Mutating a minibinder against an anti-sigma factor antagonist

Target, an anti-sigma factor antagonist from Burkholderiaceae: MQLTAIRETSGVLLIRLDEAHLDASNVKAFKEAINPLLEDYQRVVFDMSALSFVDSSGLGALIACLRRTHKSQGDFKLCGMLRPVQALFELMRMHRVFSIHATAEDAVRAFA

Starting minibinder, 76 residues: MKKKKFTLDEFADAIYEAFDMYIHGELNYKELYKKLKEILDEFENSSSDEKEELKESVEILREFVRDLLKELKKNQ

Here is the predicted structure of the unmutated complex.
């Protein structure tokens, strides 16, 4: 599971998933990689620009991340969403649940 | 008494509200599961008279929410 994590100067953690999909086949590995990061960081931007496919398992994992950061009075903002994934989020009204931004820069700025 | 009719948007909004409550800690998993099941049962009953296209959208949404709840249960 390839996660890249960079701490922005604002204190926001930028995480990018360097996988083409997030689904039942890799969601356990995703949770194992991301959960330690969420222990220390409550203001997170998740870059989805490599993801072309997310299923119900993947979405469930993202919802769990959001709930975890909200419990710590933070947020799990999304960015870089490609059209196929965006269509799923729109169907499920997840665009109202998550803070979704076109770019990582926009998402980091939205924490202000 | 007339049957209540709900649009897909109204049911999607109700599902959004349930997840919003769960994310903010107002519902635990068991409460979320019960609430979503009730919403989906009501939606299915309301859409029984609807056009075929709406029925397909309802079924896709229902199956996806059911699978999503299954994934969230693993986080308990």
């Amino acid at each position: 599971m390839q996660l890249t994590a960079i701490r922005e100067t604002s204190g926001v953690l930028l995480i990018r998933l360097d996988e083409a999909h997030l689904d039942a086949s890799n969601v356990k590995a995703f949770k194992e990689a991301i959960n330690p990061l969420l222990e220390d960081y409550q203001r997170v931007v998740f870059d989805m620009s490599a993801l072309s496919f997310v299923d119900s398992s993947g979405l469930g994992a993202l919802i769990a991340c959001l709930r975890r950061t909200h419990k710590s009075q933070g947020d799990f903002k999304l960015c870089g969403m490609l059209r196929p994934v965006q269509a799923l989020f729109e169907l499920m009204r997840m665009h109202r649940v998550f803070s979704i931004h076109a770019t990582a820069e926009d998402a980091v700025r939205a924490f202000a | 008494m007339k049957k209540k009719k709900f649009t897909l948007d109204e049911f999607a909004d109700a599902i959004y509200e349930a997840f919003d409550m769960y994310i903010h800690g107002e519902l635990n998993y068991k409460e979320l599961y019960k609430k979503l099941k009730e919403i989906l049962d009501e939606f299915e009953n309301s859409s029984s008279d609807e056009k075929e296209e709406l029925k397909e959208s309802v079924e896709i949404l229902r199956e996806f929410v059911r699978d999503l709840l299954k994934e969230l249960k693993k986080n308990q």

The site is mostly helical. It includes the target's nonpolar L59, I63, L66, L88, L91, M92 and V97, along with polar S56, S57 and H70 and positively charged K31, R67, R93 and R96. The binder meets it mainly with helices 1 and 3. All structures and binding outcomes here come from computer prediction, and none has been measured. Each round mutates the parent, meaning the best design so far, and is compared with it. Mutations are always in the binder.

Round 1. Binder L8, in helix 1, has no steady contact with the target. What does L8M do?

Prediction: The modelled interaction gets stronger, and this design becomes the parent. M8 just reaches target L91, and binder V65 now rests against target M92. The longer, flexible side chain may help close this nonpolar edge, though its own contact is faint.

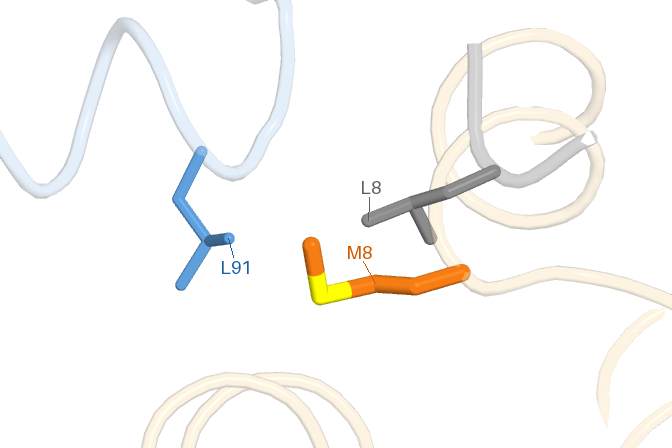
L8M beside target L91, with the old side chain gray, the new one orange and target residues blue. Throughout, dashed lines are the polar contacts of just the one model drawn; a bond that most other predictions lack is treated as absent in the text.

Round 2. Binder D9, in helix 1, forms a salt bridge with target R93. What happens with D9E?

Prediction: The modelled interaction weakens, so the parent stays. E9 keeps the bridge, but binder D13 loses its own to R93, and binder L61 and V65 lose target L91 and M92. The extra carbon may disturb how the acids share the arginine.

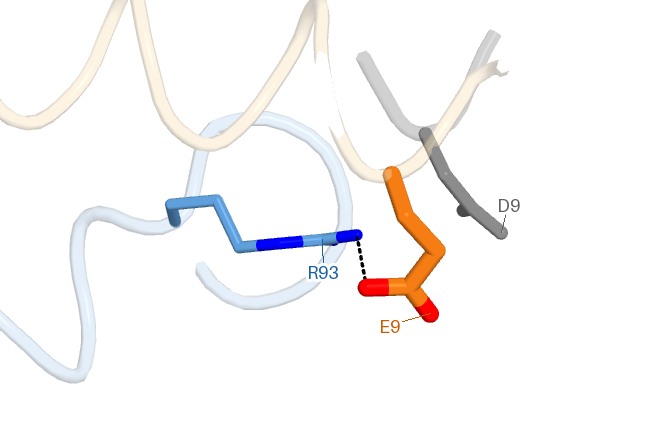
D9E and target R93.

Round 3. Binder F64, in helix 3, lies against target D55, S56, L59, L88 and M92. How does F64W fare?

Prediction: The modelled interaction is much weaker, and the mutation is dropped. W64 touches the same residues, but binder L61 and V65 lose their hold on target L91 and M92, and binder E71 loses a hydrogen bond to target S57. The larger ring probably crowds helix 3 out of position.

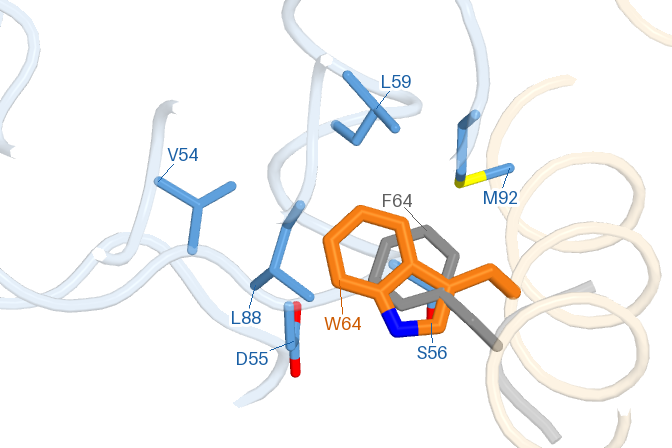
F64W among target V54, D55, S56, L59, L88 and M92.

Round 4. Binder I15, in helix 1, only grazes target M92. What follows from I15G?

Prediction: A far weaker modelled interaction leaves the parent in place. G15 has no steady target contact, and binder F64 loses target D55 and L59. Glycine removes bulk and destabilizes helices, so I15 may matter mostly as support for the binder's shape.

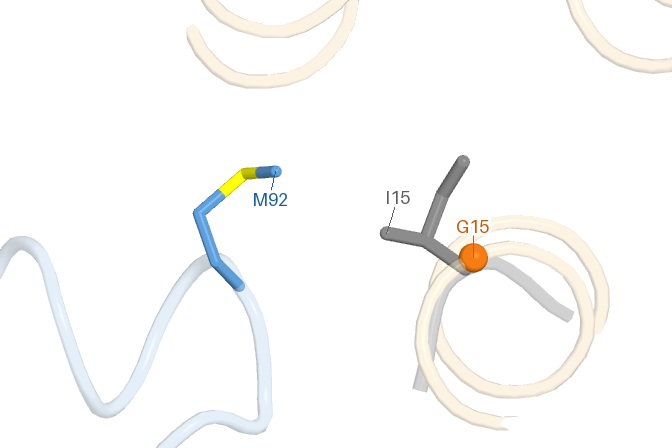
I15G near target M92.

Round 5. Binder Y22, in helix 1, contacts target I63 and R67 and hydrogen-bonds to R67 through the backbone, while F64 sits by target L59, L88 and M92. What about Y22H+F64I?

Prediction: The modelled interaction weakens greatly, and the pair is discarded. No reliable bound arrangement emerges, so contacts cannot explain the result, and neither mutation can be blamed alone.

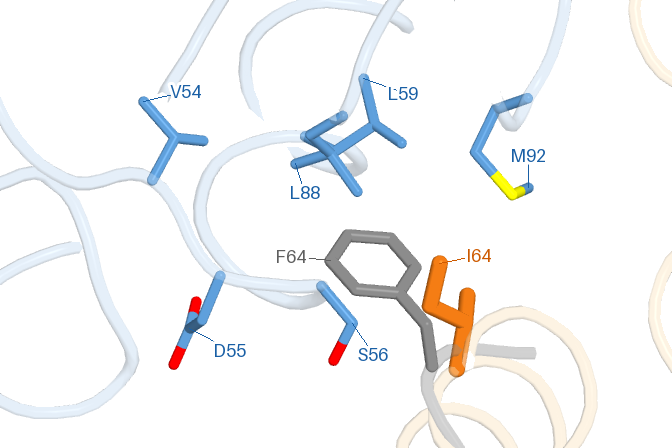
F64I with target V54, D55, S56, L59, L88 and M92.

Round 6. Binder Y16, in helix 1, leans on target R93, R96 and V97. How does Y16A compare?

Prediction: The modelled interaction grows stronger, and Y16A is carried forward. A16 still touches both arginines but not V97. Binder I23 gains target I63 and binder L68 gains target L59 and G60, though some contacts with target L91, M92 and M94 go. Removing the ring may let the helices settle more comfortably.

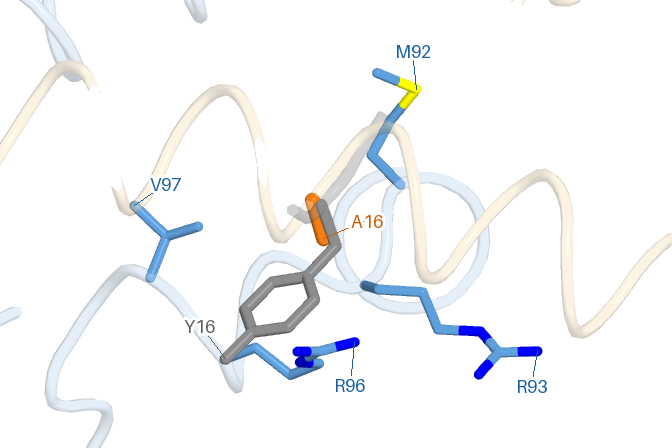
Y16A beside target M92, R93, R96 and V97.

Round 7. In helix 3, binder L61 touches target M92, and F64 spans target D55, S56, L59, L88 and M92. What does L61I+F64L do?

Prediction: The pair strengthens the modelled interaction and enters the parent. I61 meets target L91, while L64 keeps L88 and M92. Binder D67 gains a hydrogen bond to target S56, and binder L68 trades target G60 and I63 for S56. A slimmer helix face may fit better, but the credit cannot be divided.

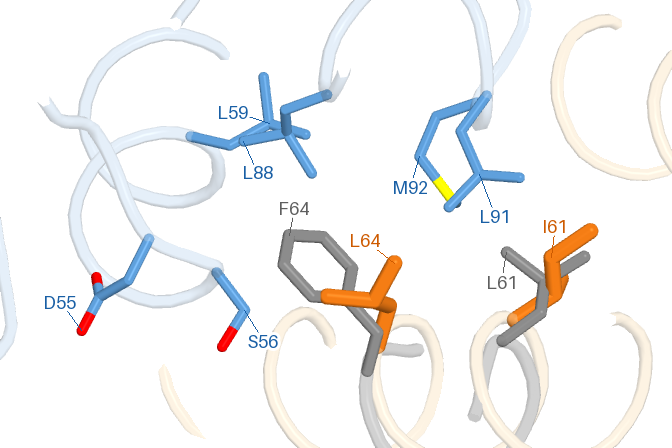
L61I+F64L with target D55, S56, L59, L88, L91 and M92.

Round 8. Binder L68, in helix 3, rests on target S56 and L59. What is the effect of L68N?

Prediction: The modelled interaction becomes far weaker, and L68 stays. The binder shifts on the target, with N68 only brushing target G60. A polar amide is probably a poor substitute for leucine against the nonpolar L59.

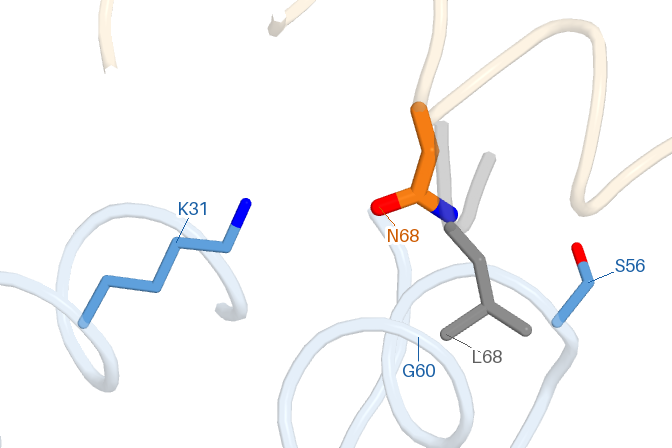
L68N with target K31, S56 and G60, the old binder overlaid on the new pose.

Round 9. Binder Y22 contacts target I63 and R67, and binder N28, in a loop, lightly touches R67. What comes of Y22F+N28F?

Prediction: The parent stands, as the modelled interaction is much weaker. Both phenylalanines keep the old contacts, including the backbone hydrogen bond at 22, while binder A16 and I61 lose target R93 and L91. The local contacts do not explain the loss, and either mutation could be responsible.

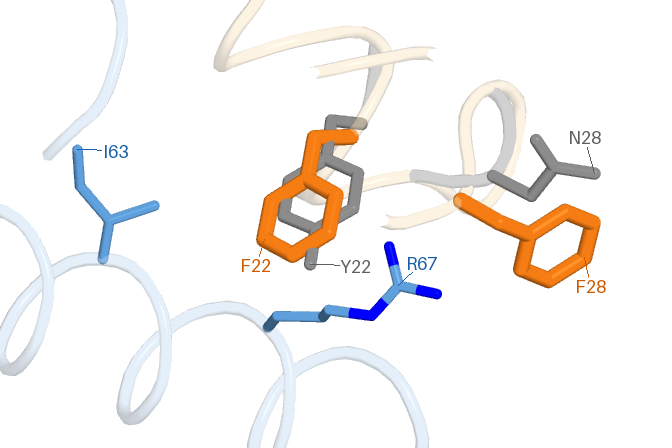
Y22F+N28F beside target I63 and R67.

Round 10. Binder L72, in helix 3, covers target G60, I63 and A64. How does L72N fare?

Prediction: The modelled interaction weakens sharply, and the mutation is set aside. N72 finds no steady partner, and binder I61 and L64 lose target L91, L88 and M92. Leucine's fit to this small nonpolar patch seems to help seat the whole helix.

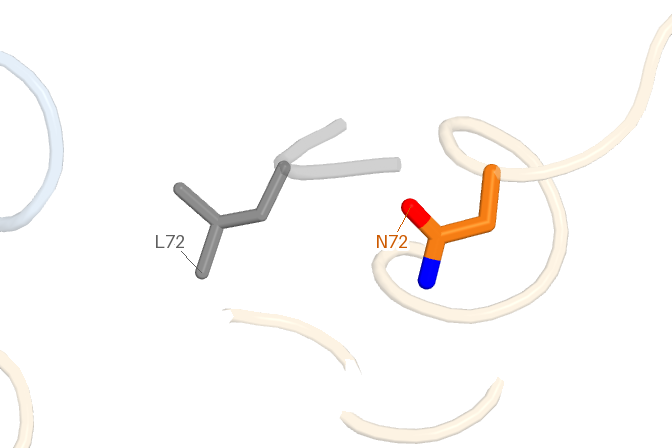
L72N with the old binder overlaid on the new pose, and no target residue near enough to draw.

Round 11. Binder L27, in a loop, makes a backbone hydrogen bond to target R67. Binder E71, in helix 3, contacts target V27, S57 and G60 and forms a salt bridge with K31. What happens with L27E+E71D?

Prediction: The modelled interaction is far weaker, so neither is kept. The hydrogen bond and salt bridge survive, but D71 no longer lies against target V27, S57 and G60. Lost reach at 71 or the new charge at 27 could be the cause.

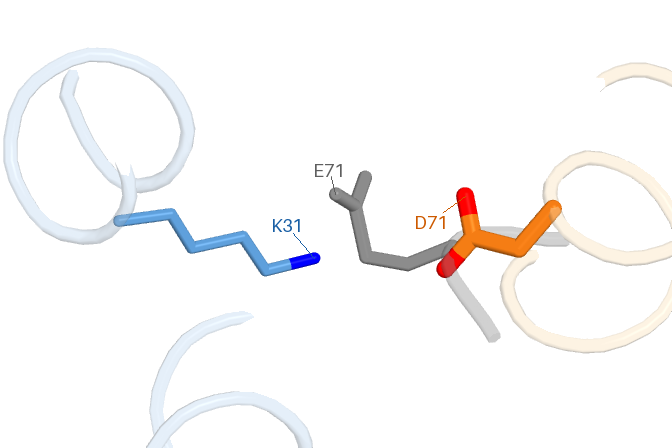
E71D and target K31, the old binder overlaid on the new pose.

Round 12. Binder N28 sits in glancing contact with target R67. What does N28D do?

Prediction: The modelled interaction is about the same, and the parent remains. D28 also just skims R67 and forms no salt bridge, which may be why the opposite charge brings no benefit.

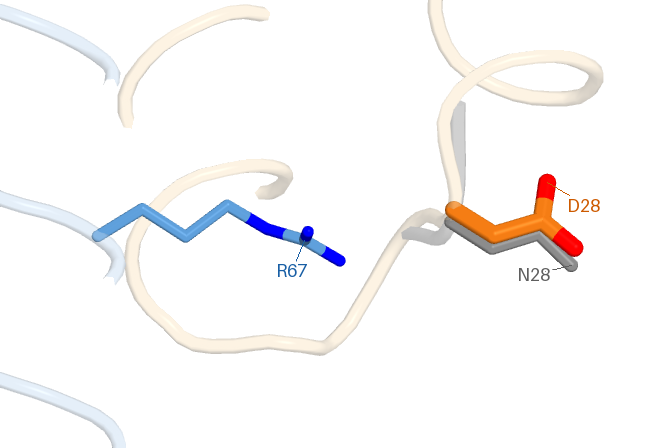
N28D near target R67.

Round 13. Binder L72 lies over target G60, I63 and A64. What about L72F?

Prediction: A much weaker modelled interaction keeps L72 in the parent. F72 makes no steady target contact, and binder I23 and L68 lose target I63 and L59. Since asparagine also fares poorly, the patch probably needs leucine's shape as well as its nonpolar character.

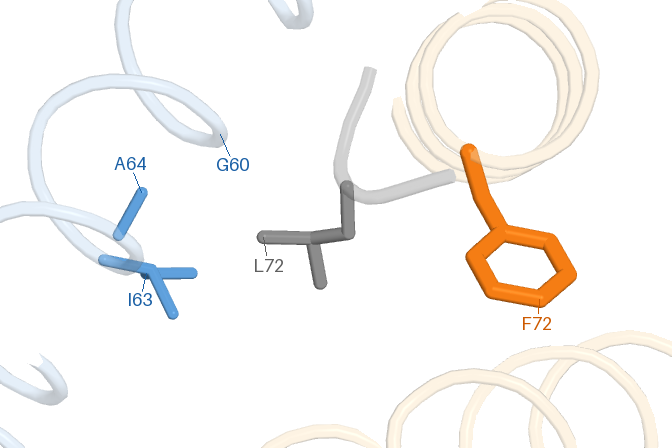
L72F with target G60, I63 and A64.

Round 14. Binder L64 touches target L88 and M92. How does L64Y compare?

Prediction: The modelled interaction gets weaker, and L64 is retained. Y64 keeps those contacts and adds target D55 and S56, so touching more is no guarantee of a better fit. As with tryptophan, the bulk may be hard to accommodate.

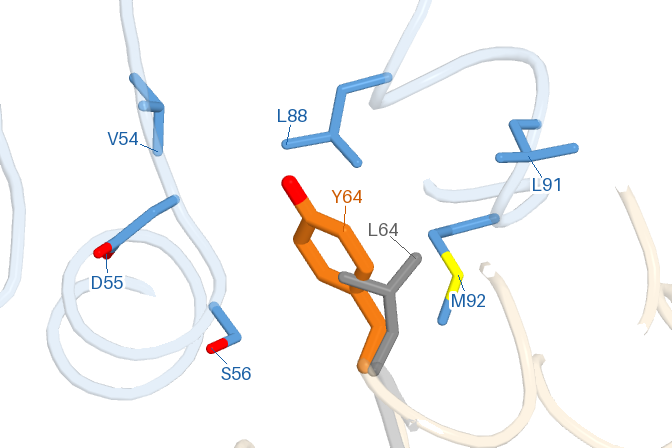
L64Y among target V54, D55, S56, L88, L91 and M92.

Round 15. Binder H24, in helix 1, rests against target H70, and L68 against target S56 and L59. What follows from H24L+L68S?

Prediction: The pair makes the modelled interaction far weaker and is dropped. L24 still meets H70, while S68 hydrogen-bonds to the backbone of S56 but leaves L59. Lost nonpolar contact at 68 is the likelier cause, given L68N, though H24L may contribute.

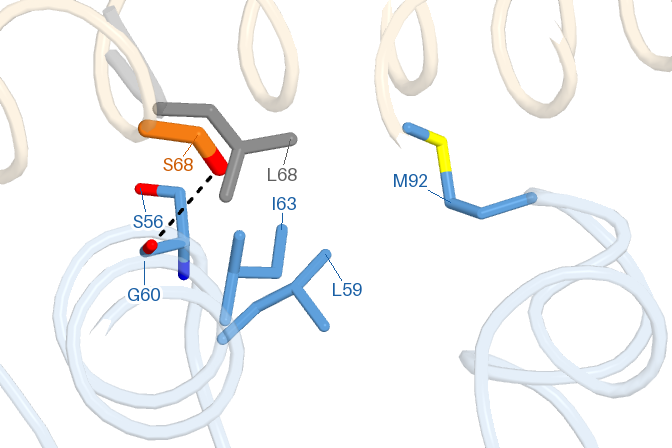
L68S with target S56, L59, G60, I63 and M92.

Round 16. Binder I23, in helix 1, nestles among target I63, L66, R67, H70 and V97. What is the effect of I23V?

Prediction: The modelled interaction gets stronger, making this the new parent. V23 gives up I63, keeps the rest and adds a backbone hydrogen bond to H70. One carbon fewer may let the helix come close enough to form it.

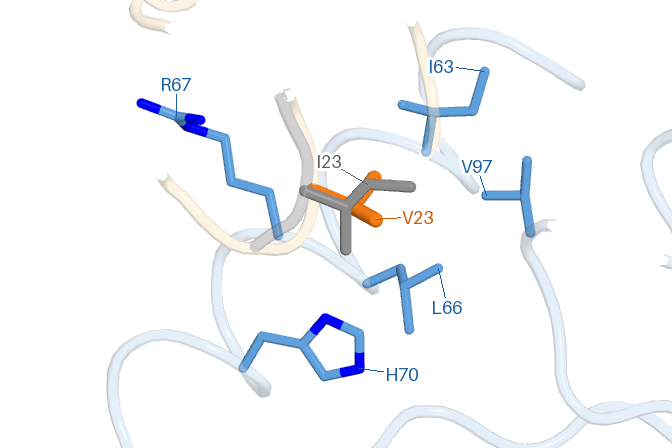
I23V among target I63, L66, R67, H70 and V97.

Round 17. Binder D9 still forms its salt bridge with target R93. What does D9E do in this parent?

Prediction: Again the modelled interaction weakens, and D9 stays. This time E9 scarcely touches R93, and binder D67 and L68 no longer rest on target S56. Both attempts suggest that the shorter acid suits the spacing.

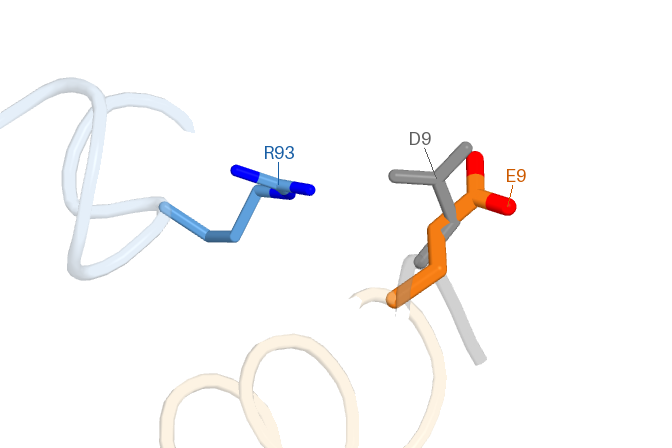
D9E beside target R93.

Round 18. Binder V23 contacts target L66, R67, H70 and V97, and L72 contacts target I63 and A64. How does V23M+L72Y fare?

Prediction: The modelled interaction is much weaker, and the parent is unchanged. The binder has no dependable placement, so there are no contacts to interpret. Both side chains grow, and L72F makes the ring at 72 a suspect, but the effects cannot be separated.

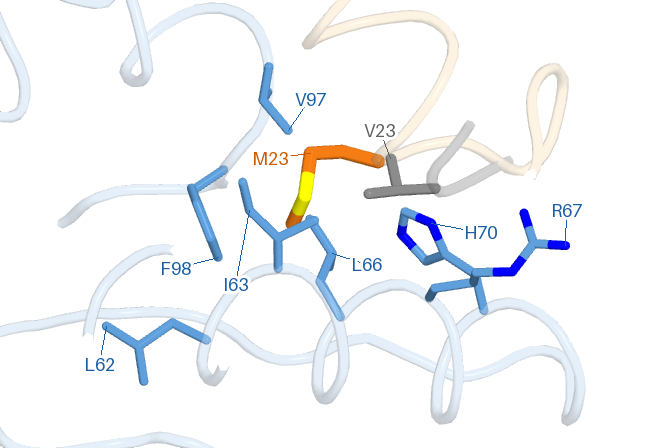
V23M with target L62, I63, L66, R67, H70, V97 and F98, the variant overlaid on the earlier design's pose.

Round 19. Binder L64 touches target L88 and M92, and binder N75, in helix 3, hydrogen-bonds to target K31. What happens with L64I+N75D?

Prediction: The modelled interaction holds roughly level, so the parent is kept. I64 retains M92 but loses L88, D75 forms a salt bridge with K31, and binder L68 gains target I63. The mutations may each matter little, or they may cancel.

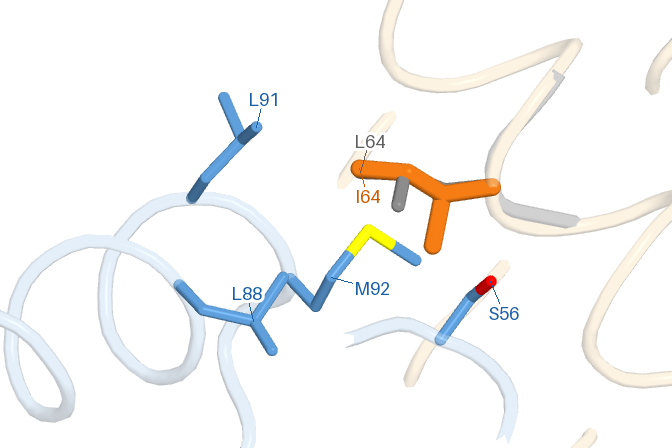
L64I with target S56, L88, L91 and M92.

The best design comes from round 16 and carries L8M+Y16A+I23V+L61I+F64L. Its modelled interaction is far stronger than that of the start, and its interface is predicted with confidence.

Final sequence: MKKKKFTMDEFADAIAEAFDMYVHGELNYKELYKKLKEILDEFENSSSDEKEELKESVEIIRELVRDLLKELKKNQ

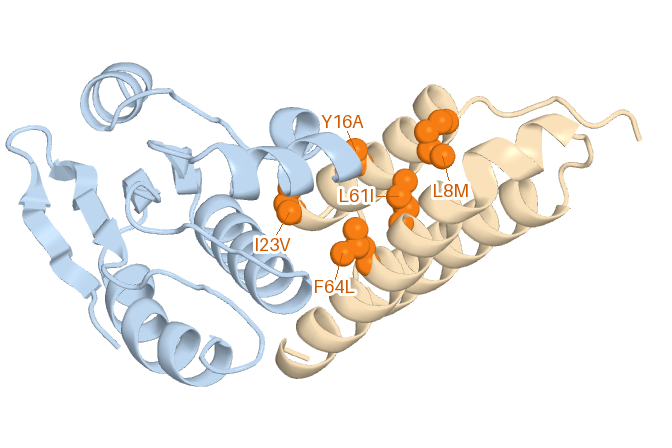
The whole final complex, target pale blue and binder pale orange, with side chains that differ from the start as orange spheres.

Against this target, the predictions favor a nonpolar face of modest bulk on binder helix 3: I61 and L64 against target L88, L91 and M92, L68 against target L59, and L72 against target I63 and A64. On binder helix 1 they favor methionine at 8, alanine at 16, valine at 23 beside target L66 and H70, and the short acid D9 opposite target R93.

The favored design also keeps binder F19 and Y22 on target I63, with binder Y22 and L27 making backbone hydrogen bonds to target R67. Binder D13 pairs with target R93 and R96, binder D67 with target S56, and binder E71 with target K31, although none of these binder positions is mutated alone.

The predictions argue against tryptophan or tyrosine at binder position 64, polar residues at 68 or 72, a ring at 72, glycine at 15 and glutamate at 9. Adding an acid near a target positive charge is not enough in itself, as N28D suggests. Overall, they favor side chains sized to let both helices sit on the target together.